The target is a VOC domain-containing protein: MKMRRIDHLVLTVSDLEACKRFYHEVFDMPVIDDQTNDDVVTLRCGHQLIRLQKTDRANPLVAKHPTVGAADFCMIVGDQLEDVLHHLKSYYVEVITNEPIVKHGSEGEMRSIYLYDPDQNLLEISTYANK

The starting minibinder is: MSEKELLDSFIRFIVEQEKKGLPEDAPLIEVVKLFKKALKEQGIEVSEEELAKVIKKMRKLGYLIGIYPLASRGREYYEKLKSQ

The two are predicted to dock like this:
């Protein structure tokens, strides 16, 4: 058996519209399957999808412990990190790290900054040094 | 202005603007721009650092969520401010 890639990630959120707006406007992620009235929002992040869903959703196919703020994941940005920092500041979004941190990702060495989304999910925003 | 005074002033401003037709889903950054302009017209200058501290505190207290200007908990806090 050979897994190929992650297709999508599901986030448990407290407020679908606030989180949709945050990801759509701050990270410029298109909304491609707006099911807000159905308690699910789908956003595109490159070749992957991010799905937002509420904890009280009547769906038997959910995580065993769907928990607000439990996610911790990394997204790659194409912009210079200095421009990303300026952009986040314009939205009054605090970056946790004083300086970008050197990390290792799937394509080698990367530079990373960290922030929280509206539900305190940990977001790592990274660029690869050789890209 | 103290951080508390600035926070209280901003919450009062948001509600006052909503009474004048500001949508409740107005972008936070546009409401902050309006607030800074209103303070400047009163002869009050505030730094971006002071505003960032207020917004951070409002988020921590749940008075605003994400990039919306005022959440339900912030509206409940406003009701307490009205009585002062």
């Amino acid at each position: 058996m050979k897994m190929r890639r992650i297709d999508h990630l599901v986030l448990t959120v407290s407020d679908l519209e606030a989180c949709k707006r945050f990801y759509h406007e701050v990270f410029d992620m298109p909304v491609i399957d707006d099911q807000t009235n159905d308690d699910v929002v789908t956003l595109r992040c490159g070749h992957q999808l991010i799905r937002l869903q509420k904890t009280d959703r009547a769906n038997p196919l959910v995580a065993k412990h769907p928990t607000v703020g439990a996610a911790d994941f990394c997204m790659i940005v194409g912009d210079q990190l200095e421009d990303v920092l300026h952009h986040l500041k314009s939205y009054y979004v605090e970056v946790i790290t004083n300086e970008p941190i050197v990390k290792h990702g799937s394509e080698g060495e990367m530079r990373s900054i960290y922030l929280y989304d509206p539900d305190q999910n940990l977001l790592e925003i990274s660029t690869y040094a050789n890209k | 202005m103290s951080e508390k005074e600035l926070l209280d002033s901003f919450i009062r401003f948001i509600v006052e603007q909503e009474k004048k037709g500001l949508p409740e889903d107005a972008p936070l950054i546009e409401v902050v721009k309006l607030f800074k302009k209103a303070l400047k017209e009163q002869g009050i200058e505030v730094s971006e650092e002071e505003l960032a501290k207020v917004i951070k505190k409002m988020r921590k207290l749940g008075y605003l969520i994400g990039i919306y200007p005022l959440a339900s908990r912030g509206r409940e806090y406003y009701e307490k401010l009205k009585s002062q």

All structures and outcomes here are computed rather than measured, with each shift in binding reflecting how a prediction model rates that variant's interface.

## Variant 1: I29A and I67N

We begin with binder Ile29, which rests on target Tyr91, and binder Ile67, which touches the same ring plus target Arg21 and Glu25. With I29A and I67N, predicted affinity is lower. The binder cannot be placed reliably, but losing hydrophobic cover around that tyrosine is a plausible cause.

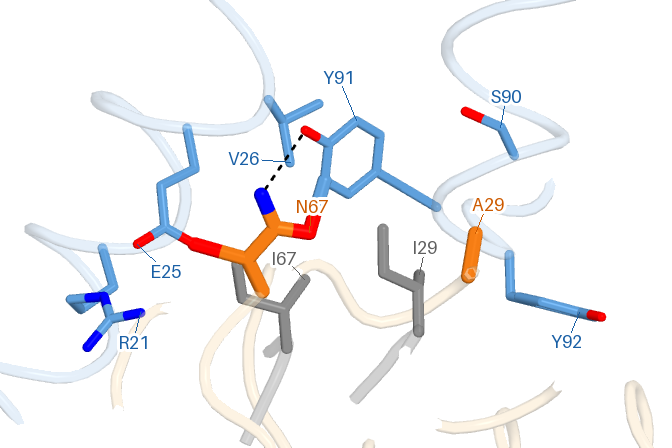
I67N and I29A near target Arg21, Glu25 and Tyr91, with old side chains gray, new ones orange and target residues blue. Only one of the repeated predictions is pictured each time, with dashes for its possible hydrogen bonds; the text counts only contacts that most of the models share.

## Variant 2: K56R and G66K

K56R alters the lysine that forms a salt bridge with target Glu94, while G66K replaces a loop glycine that grazes target Pro118. The predicted loss is large, and the pose is uncertain. Since arginine keeps the charge, suspicion leans toward the bulk added at 66.

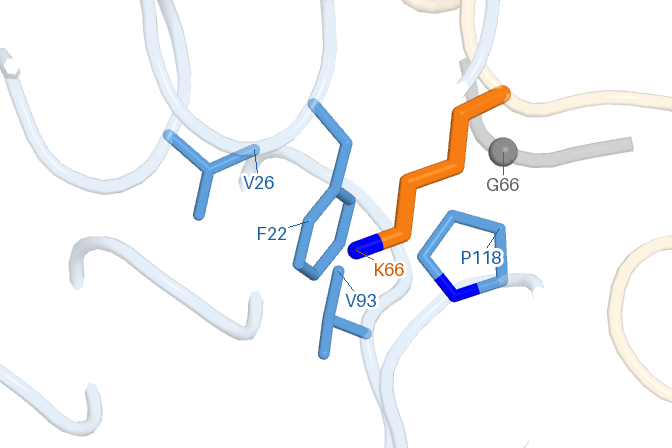
G66K laid onto the earlier design's pose, beside target Phe22, Val26, Val93 and Pro118.

## Variant 3: A52V and G66Q

A52V enlarges an alanine that just reaches target Tyr92, and G66Q puts glutamine beside target Pro118. This ranks far worse. No dependable pose emerges, though either larger side chain might crowd the interface.

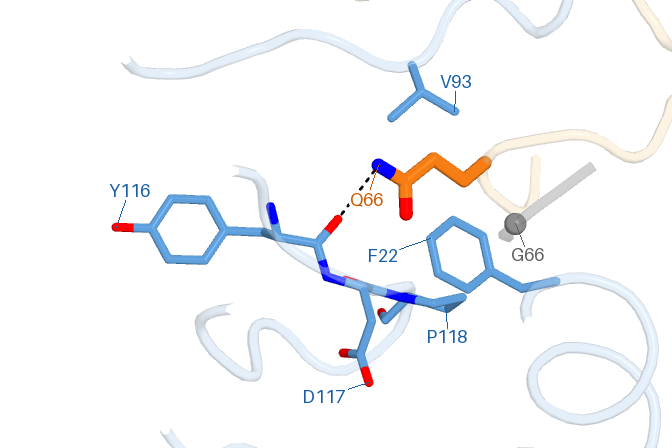
G66Q beside target Phe22, Val93 and Pro118.

## Variant 4: D25V and R59K

Binder Asp25 makes a backbone hydrogen bond with target Arg21, and binder Arg59 hydrogen-bonds to the backbone of target Tyr91 and Tyr92. Together, D25V and R59K are expected to reduce affinity. The new contacts are unclear, but lysine may be unable to bridge two backbone groups as arginine's broad guanidinium does.

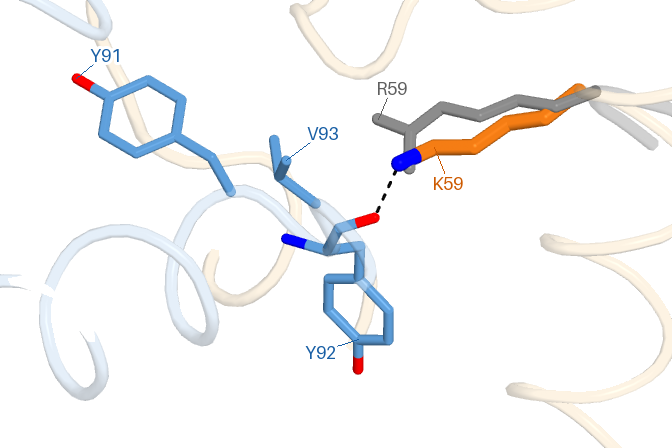
R59K beside target Tyr91, Tyr92 and Val93.

## Variant 5: P27I and A52D

P27I replaces a loop proline that brushes target Arg21, and A52D puts a charge next to target Tyr92. Predicted affinity is much lower. Without a trustworthy pose, we can only suggest a loosened loop or the cost of burying a carboxylate.

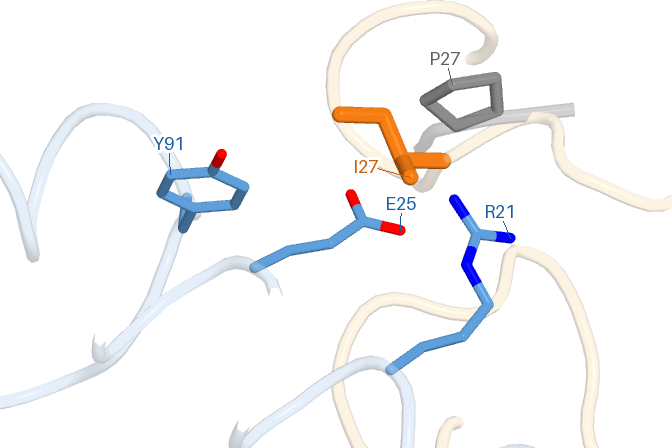
P27I near target Arg21, Glu25 and Tyr91.

## Variant 6: Y68A

Y68A removes a ring lying against target Ala18 and Arg21. The ranking hardly moves, so the starting design remains the incumbent. Binder Ala68 only skims target Arg21, but binder Ile65 now reaches target Asp15, and binder Ile67 reaches target Phe22 and Val26, which may compensate.

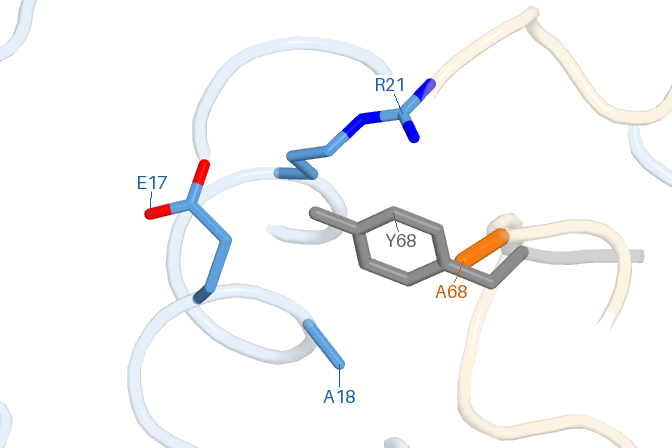
Y68A beside target Glu17, Ala18 and Arg21.

## Variant 7: I29A and G66N

I29A again shortens the side chain on target Tyr91, this time with G66N beside target Pro118. The pair brings a large predicted loss and leaves the binder's placement unresolved. Lost packing could contribute, as could a need for glycine's small size or backbone freedom.

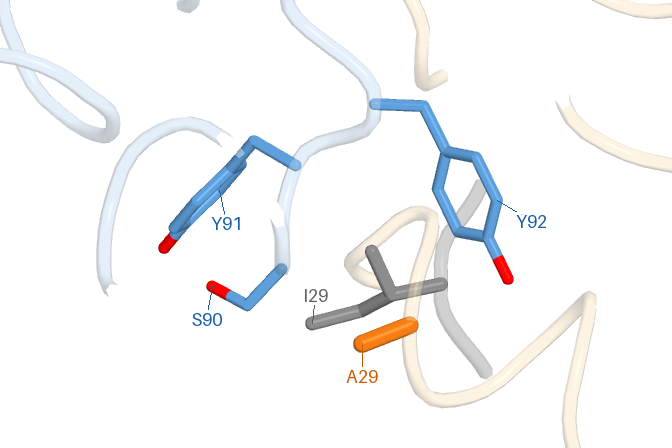
I29A beside target Ser90, Tyr91 and Tyr92.

## Variant 8: I29P and L64M

I29P changes that same contact with target Tyr91, while L64M alters a loop residue with no persistent target contact. The variant ranks far better and becomes the incumbent.

Binder Pro29 lies against target Ser90 and Tyr91. The binder's Leu28 now meets target Tyr91, and its Leu51 and Ala52 meet target Tyr92, although its Lys56 and Tyr68 lose packing against target Glu94 and Ala18, respectively. Proline often suits a helix's first turn and may settle helix 2 against the tyrosines. Binder Met64 still has no lasting contact, but its contribution cannot be separated out.

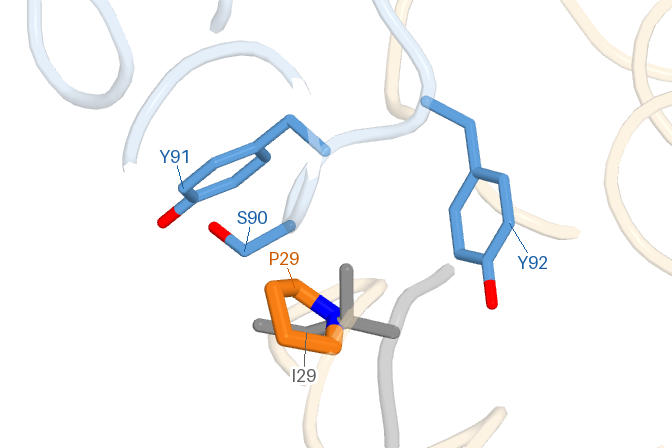
I29P beside target Ser90, Tyr91 and Tyr92.

## Variant 9: I67V

In the incumbent, binder Ile67 touches target Arg21, Phe22, Glu25, Val26 and Tyr91. I67V trims one carbon. The result is a predicted gain, and we carry it forward.

Valine keeps target Arg21, Phe22 and Tyr91. Binder Glu24 gains a backbone hydrogen bond with target Arg21, and binder Lys56 rests on target Glu94 again. The smaller side chain may let its surroundings seat more comfortably.

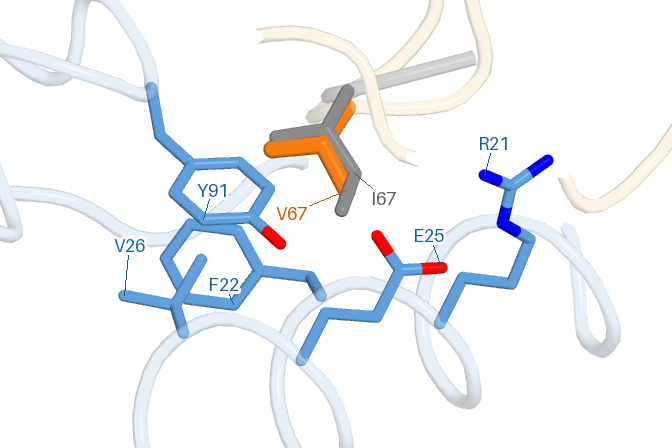
I67V among target Arg21, Phe22, Glu25, Val26 and Tyr91.

## Variant 10: L51M and Y68A

L51M changes a helix 3 contact with target Tyr92, and Y68A removes the ring now touching target Glu17, Ala18 and Arg21. This is expected to enhance affinity, and both changes join the incumbent.

Binder Met51 stays on target Tyr92, while binder Ala68 keeps only target Arg21. Flexible methionine may fit the ring better, but Y68A, neutral earlier, could also matter in this new background.

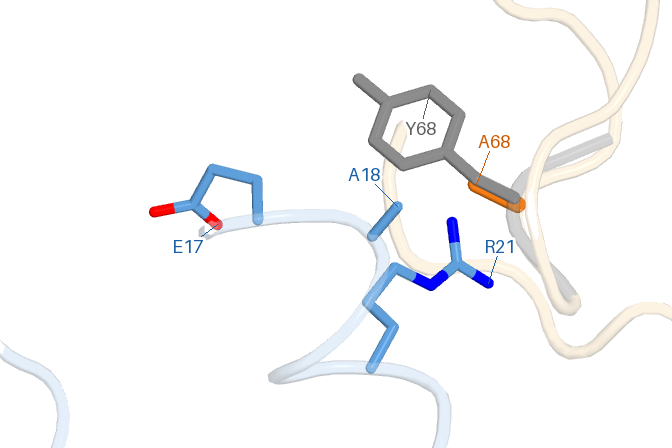
Y68A near target Glu17, Ala18 and Arg21.

## Variant 11: L28N and P29Y

Binder Leu28 and Pro29 both touch target Tyr91, and the proline also meets target Ser90. With L28N and P29Y, the design ranks worse.

The asparagine hydrogen-bonds to target Tyr91's backbone, and the new tyrosine keeps proline's partners. However, binder Met51, Ala52 and Arg59 all lose packing against target Tyr92, which may outweigh gains such as binder Glu48 settling on that ring.

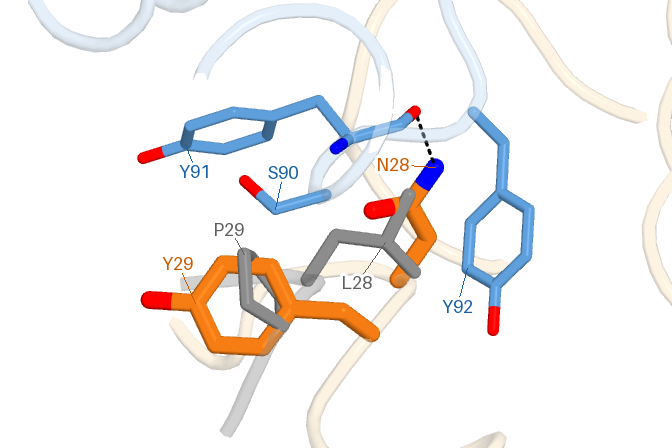
P29Y and L28N beside target Ser90, Tyr91 and Tyr92.

## Variant 12: L28K

L28K alone replaces the leucine on target Tyr91. Predicted affinity falls sharply. Lysine still touches the ring, but binder Arg59 and Ala68 lose packing against target Tyr92 and Arg21, respectively. This position probably prefers a fully hydrophobic side chain.

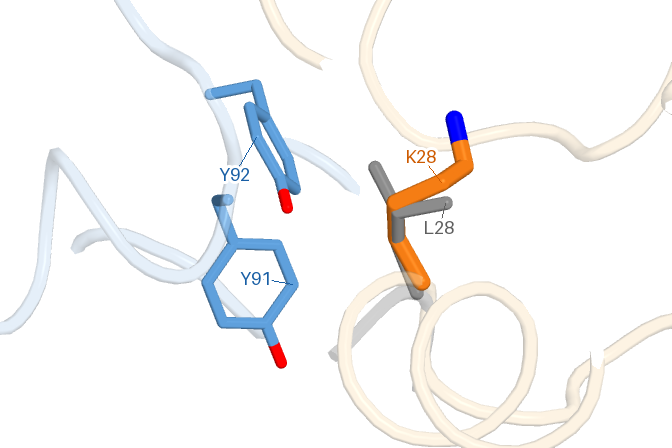
L28K beside target Tyr91 and Tyr92.

## Variant 13: A71S

A71S adds a hydroxyl to a loop residue with no regular partner on the target. Predicted affinity is essentially unchanged, and the incumbent stands. Binder Val67 picks up target Val26, but the serine stays out of the interface, which likely explains the tolerance.

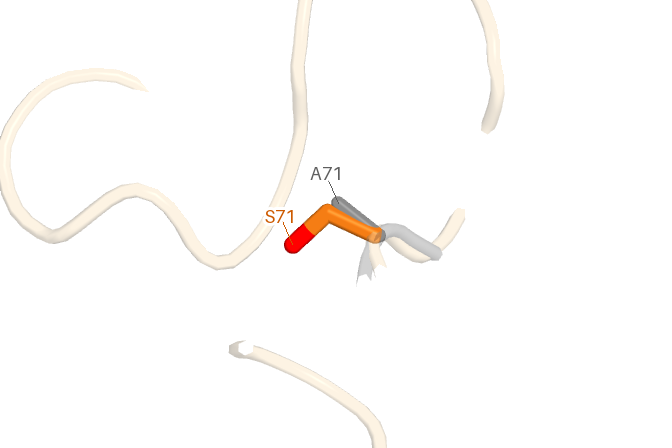
A71S, with no target residue close enough to draw.

## Variant 14: E24K and D25N

Binder Glu24 makes a backbone hydrogen bond with target Arg21, and binder Asp25 lightly touches target Arg21 and Glu25. E24K with D25N ranks about level with the incumbent and is not kept. The contacts persist, suggesting that the backbone matters more here than side-chain charge.

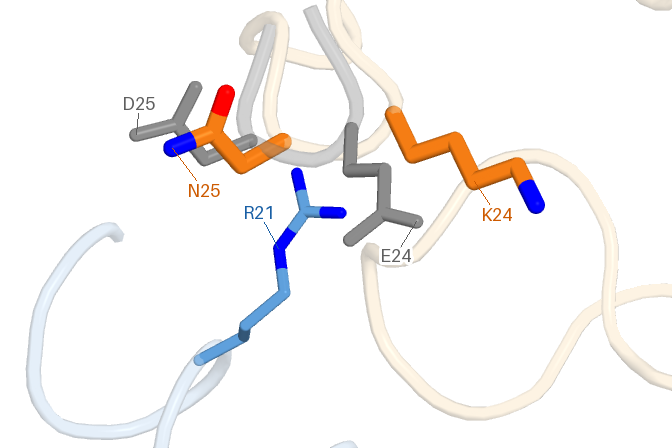
D25N and E24K beside target Arg21.

## Variant 15: P29Q and I65V

P29Q replaces the proline on target Ser90 and Tyr91, and I65V shortens a loop residue spanning target Asp15 and Ala18. We get a predicted loss.

The glutamine touches and hydrogen-bonds to target Tyr91 but gives up Ser90. The valine keeps only target Ala18, and binder Ala68 loses packing against target Arg21. Reduced coverage at either site could be responsible.

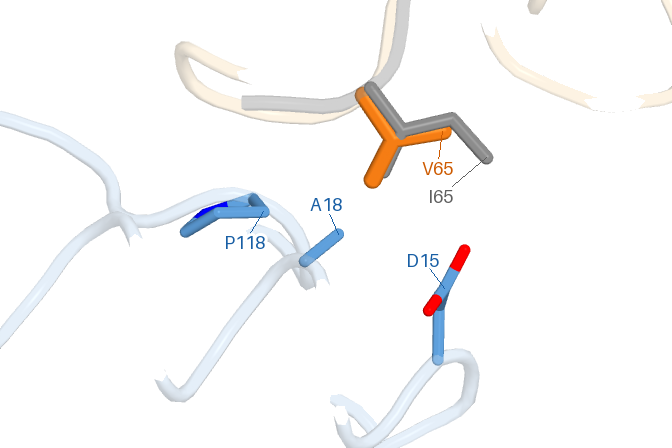
I65V near target Asp15, Ala18 and Pro118.

## Variant 16: V67L

V67L enlarges the valine nestled against target Arg21, Phe22 and Tyr91. It ranks far worse. Leucine additionally reaches target Glu25 and Val26, yet binder Arg59 and Ala68 lose packing against target Tyr92 and Arg21, respectively. Isoleucine had the same wider reach and also trailed valine, so extra bulk here may disturb the fit elsewhere.

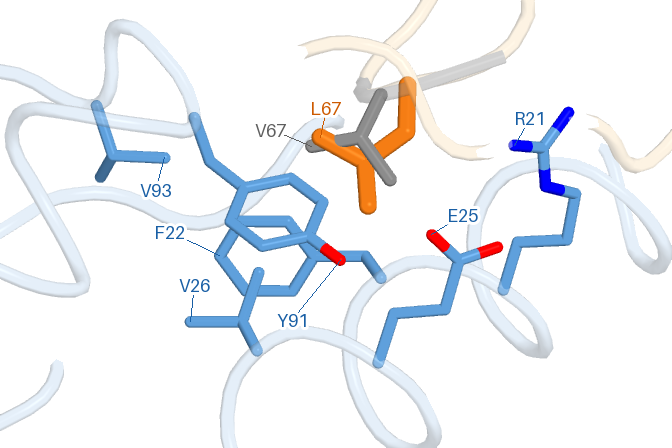
V67L among target Arg21, Phe22, Glu25, Val26 and Tyr91.

## Variant 17: G66N and V67S

G66N replaces the glycine near target Pro118, and V67S makes the contact with target Arg21, Phe22 and Tyr91 polar. The pair is expected to reduce affinity greatly.

The asparagine hydrogen-bonds to target Ala18's backbone and touches target Ala18, Phe22 and Pro118, while the serine meets only target Glu25 and Tyr91. Binder Lys56 and Ile65 also lose packing against target Glu94 and Asp15, respectively. Polar groups probably suit this largely hydrophobic patch poorly.

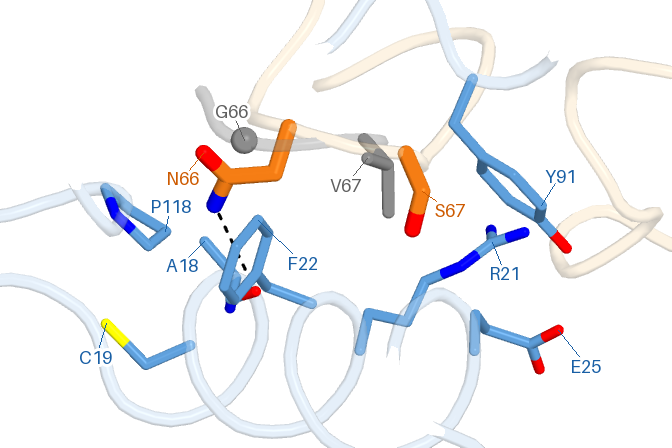
V67S and G66N among target Ala18, Phe22, Glu25, Tyr91 and Pro118.

## Variant 18: L28P and A52E

L28P changes the leucine on target Tyr91, and A52E the alanine on target Tyr92. Predicted affinity is far lower.

Both new residues keep their partners, and binder Pro27 and Glu48 add packing on those tyrosines. But binder Lys56 and Ala68 lose theirs against target Glu94 and Arg21, respectively. Three consecutive prolines, or a charge against the ring, may shift the binder unfavorably.

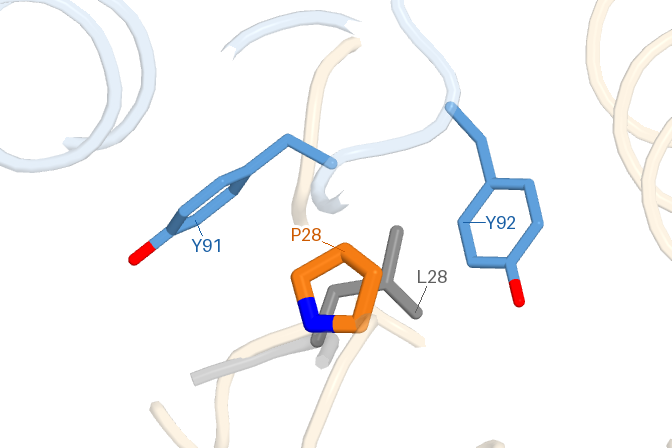
L28P beside target Tyr91 and Tyr92.

## What the predictions favor

The overall best is variant 10, which carries I29P, L51M, L64M, I67V and Y68A and ranks far better than the start, with a confidently predicted interface.

Its sequence is: MSEKELLDSFIRFIVEQEKKGLPEDAPLPEVVKLFKKALKEQGIEVSEEEMAKVIKKMRKLGYMIGVAPLASRGREYYEKLKSQ

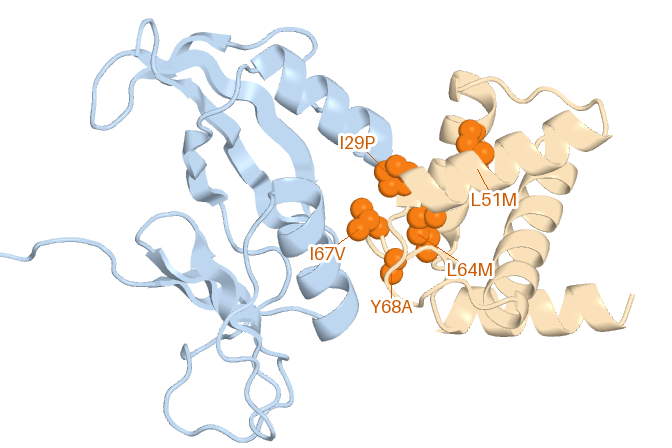
The whole final complex, with the target pale blue, the binder pale orange and side chains that differ from the start as orange spheres.

The predictions favor hydrophobic cover for the target's two adjacent tyrosines: binder Leu28 and Pro29 on target Tyr91, and binder Val32, Met51, Ala52 and Ile55 on target Tyr92. Polar contacts surround this core. The binder's Arg59 holds the backbone of both tyrosines, its Glu48 hydrogen-bonds to target Tyr92, and its Lys56 pairs with target Glu94. Binder residues 24 and 26 make backbone hydrogen bonds with target Arg21.

Around target Ala18 and Phe22, the favored binder loop has isoleucine at 65, glycine at 66 and a compact valine at 67, with alanine sufficient at 68. Binder positions 24, 25 and 71 tolerate the changes tried.

The clearest things to avoid in the binder are lysine at 28 and leucine at 67. Replacing its Gly66, enlarging its Ala52 or making position 67 polar also looks unfavorable, though that evidence comes only from paired changes. Throughout, the predictions favor a snug fit across both patches over an extra contact at any one residue.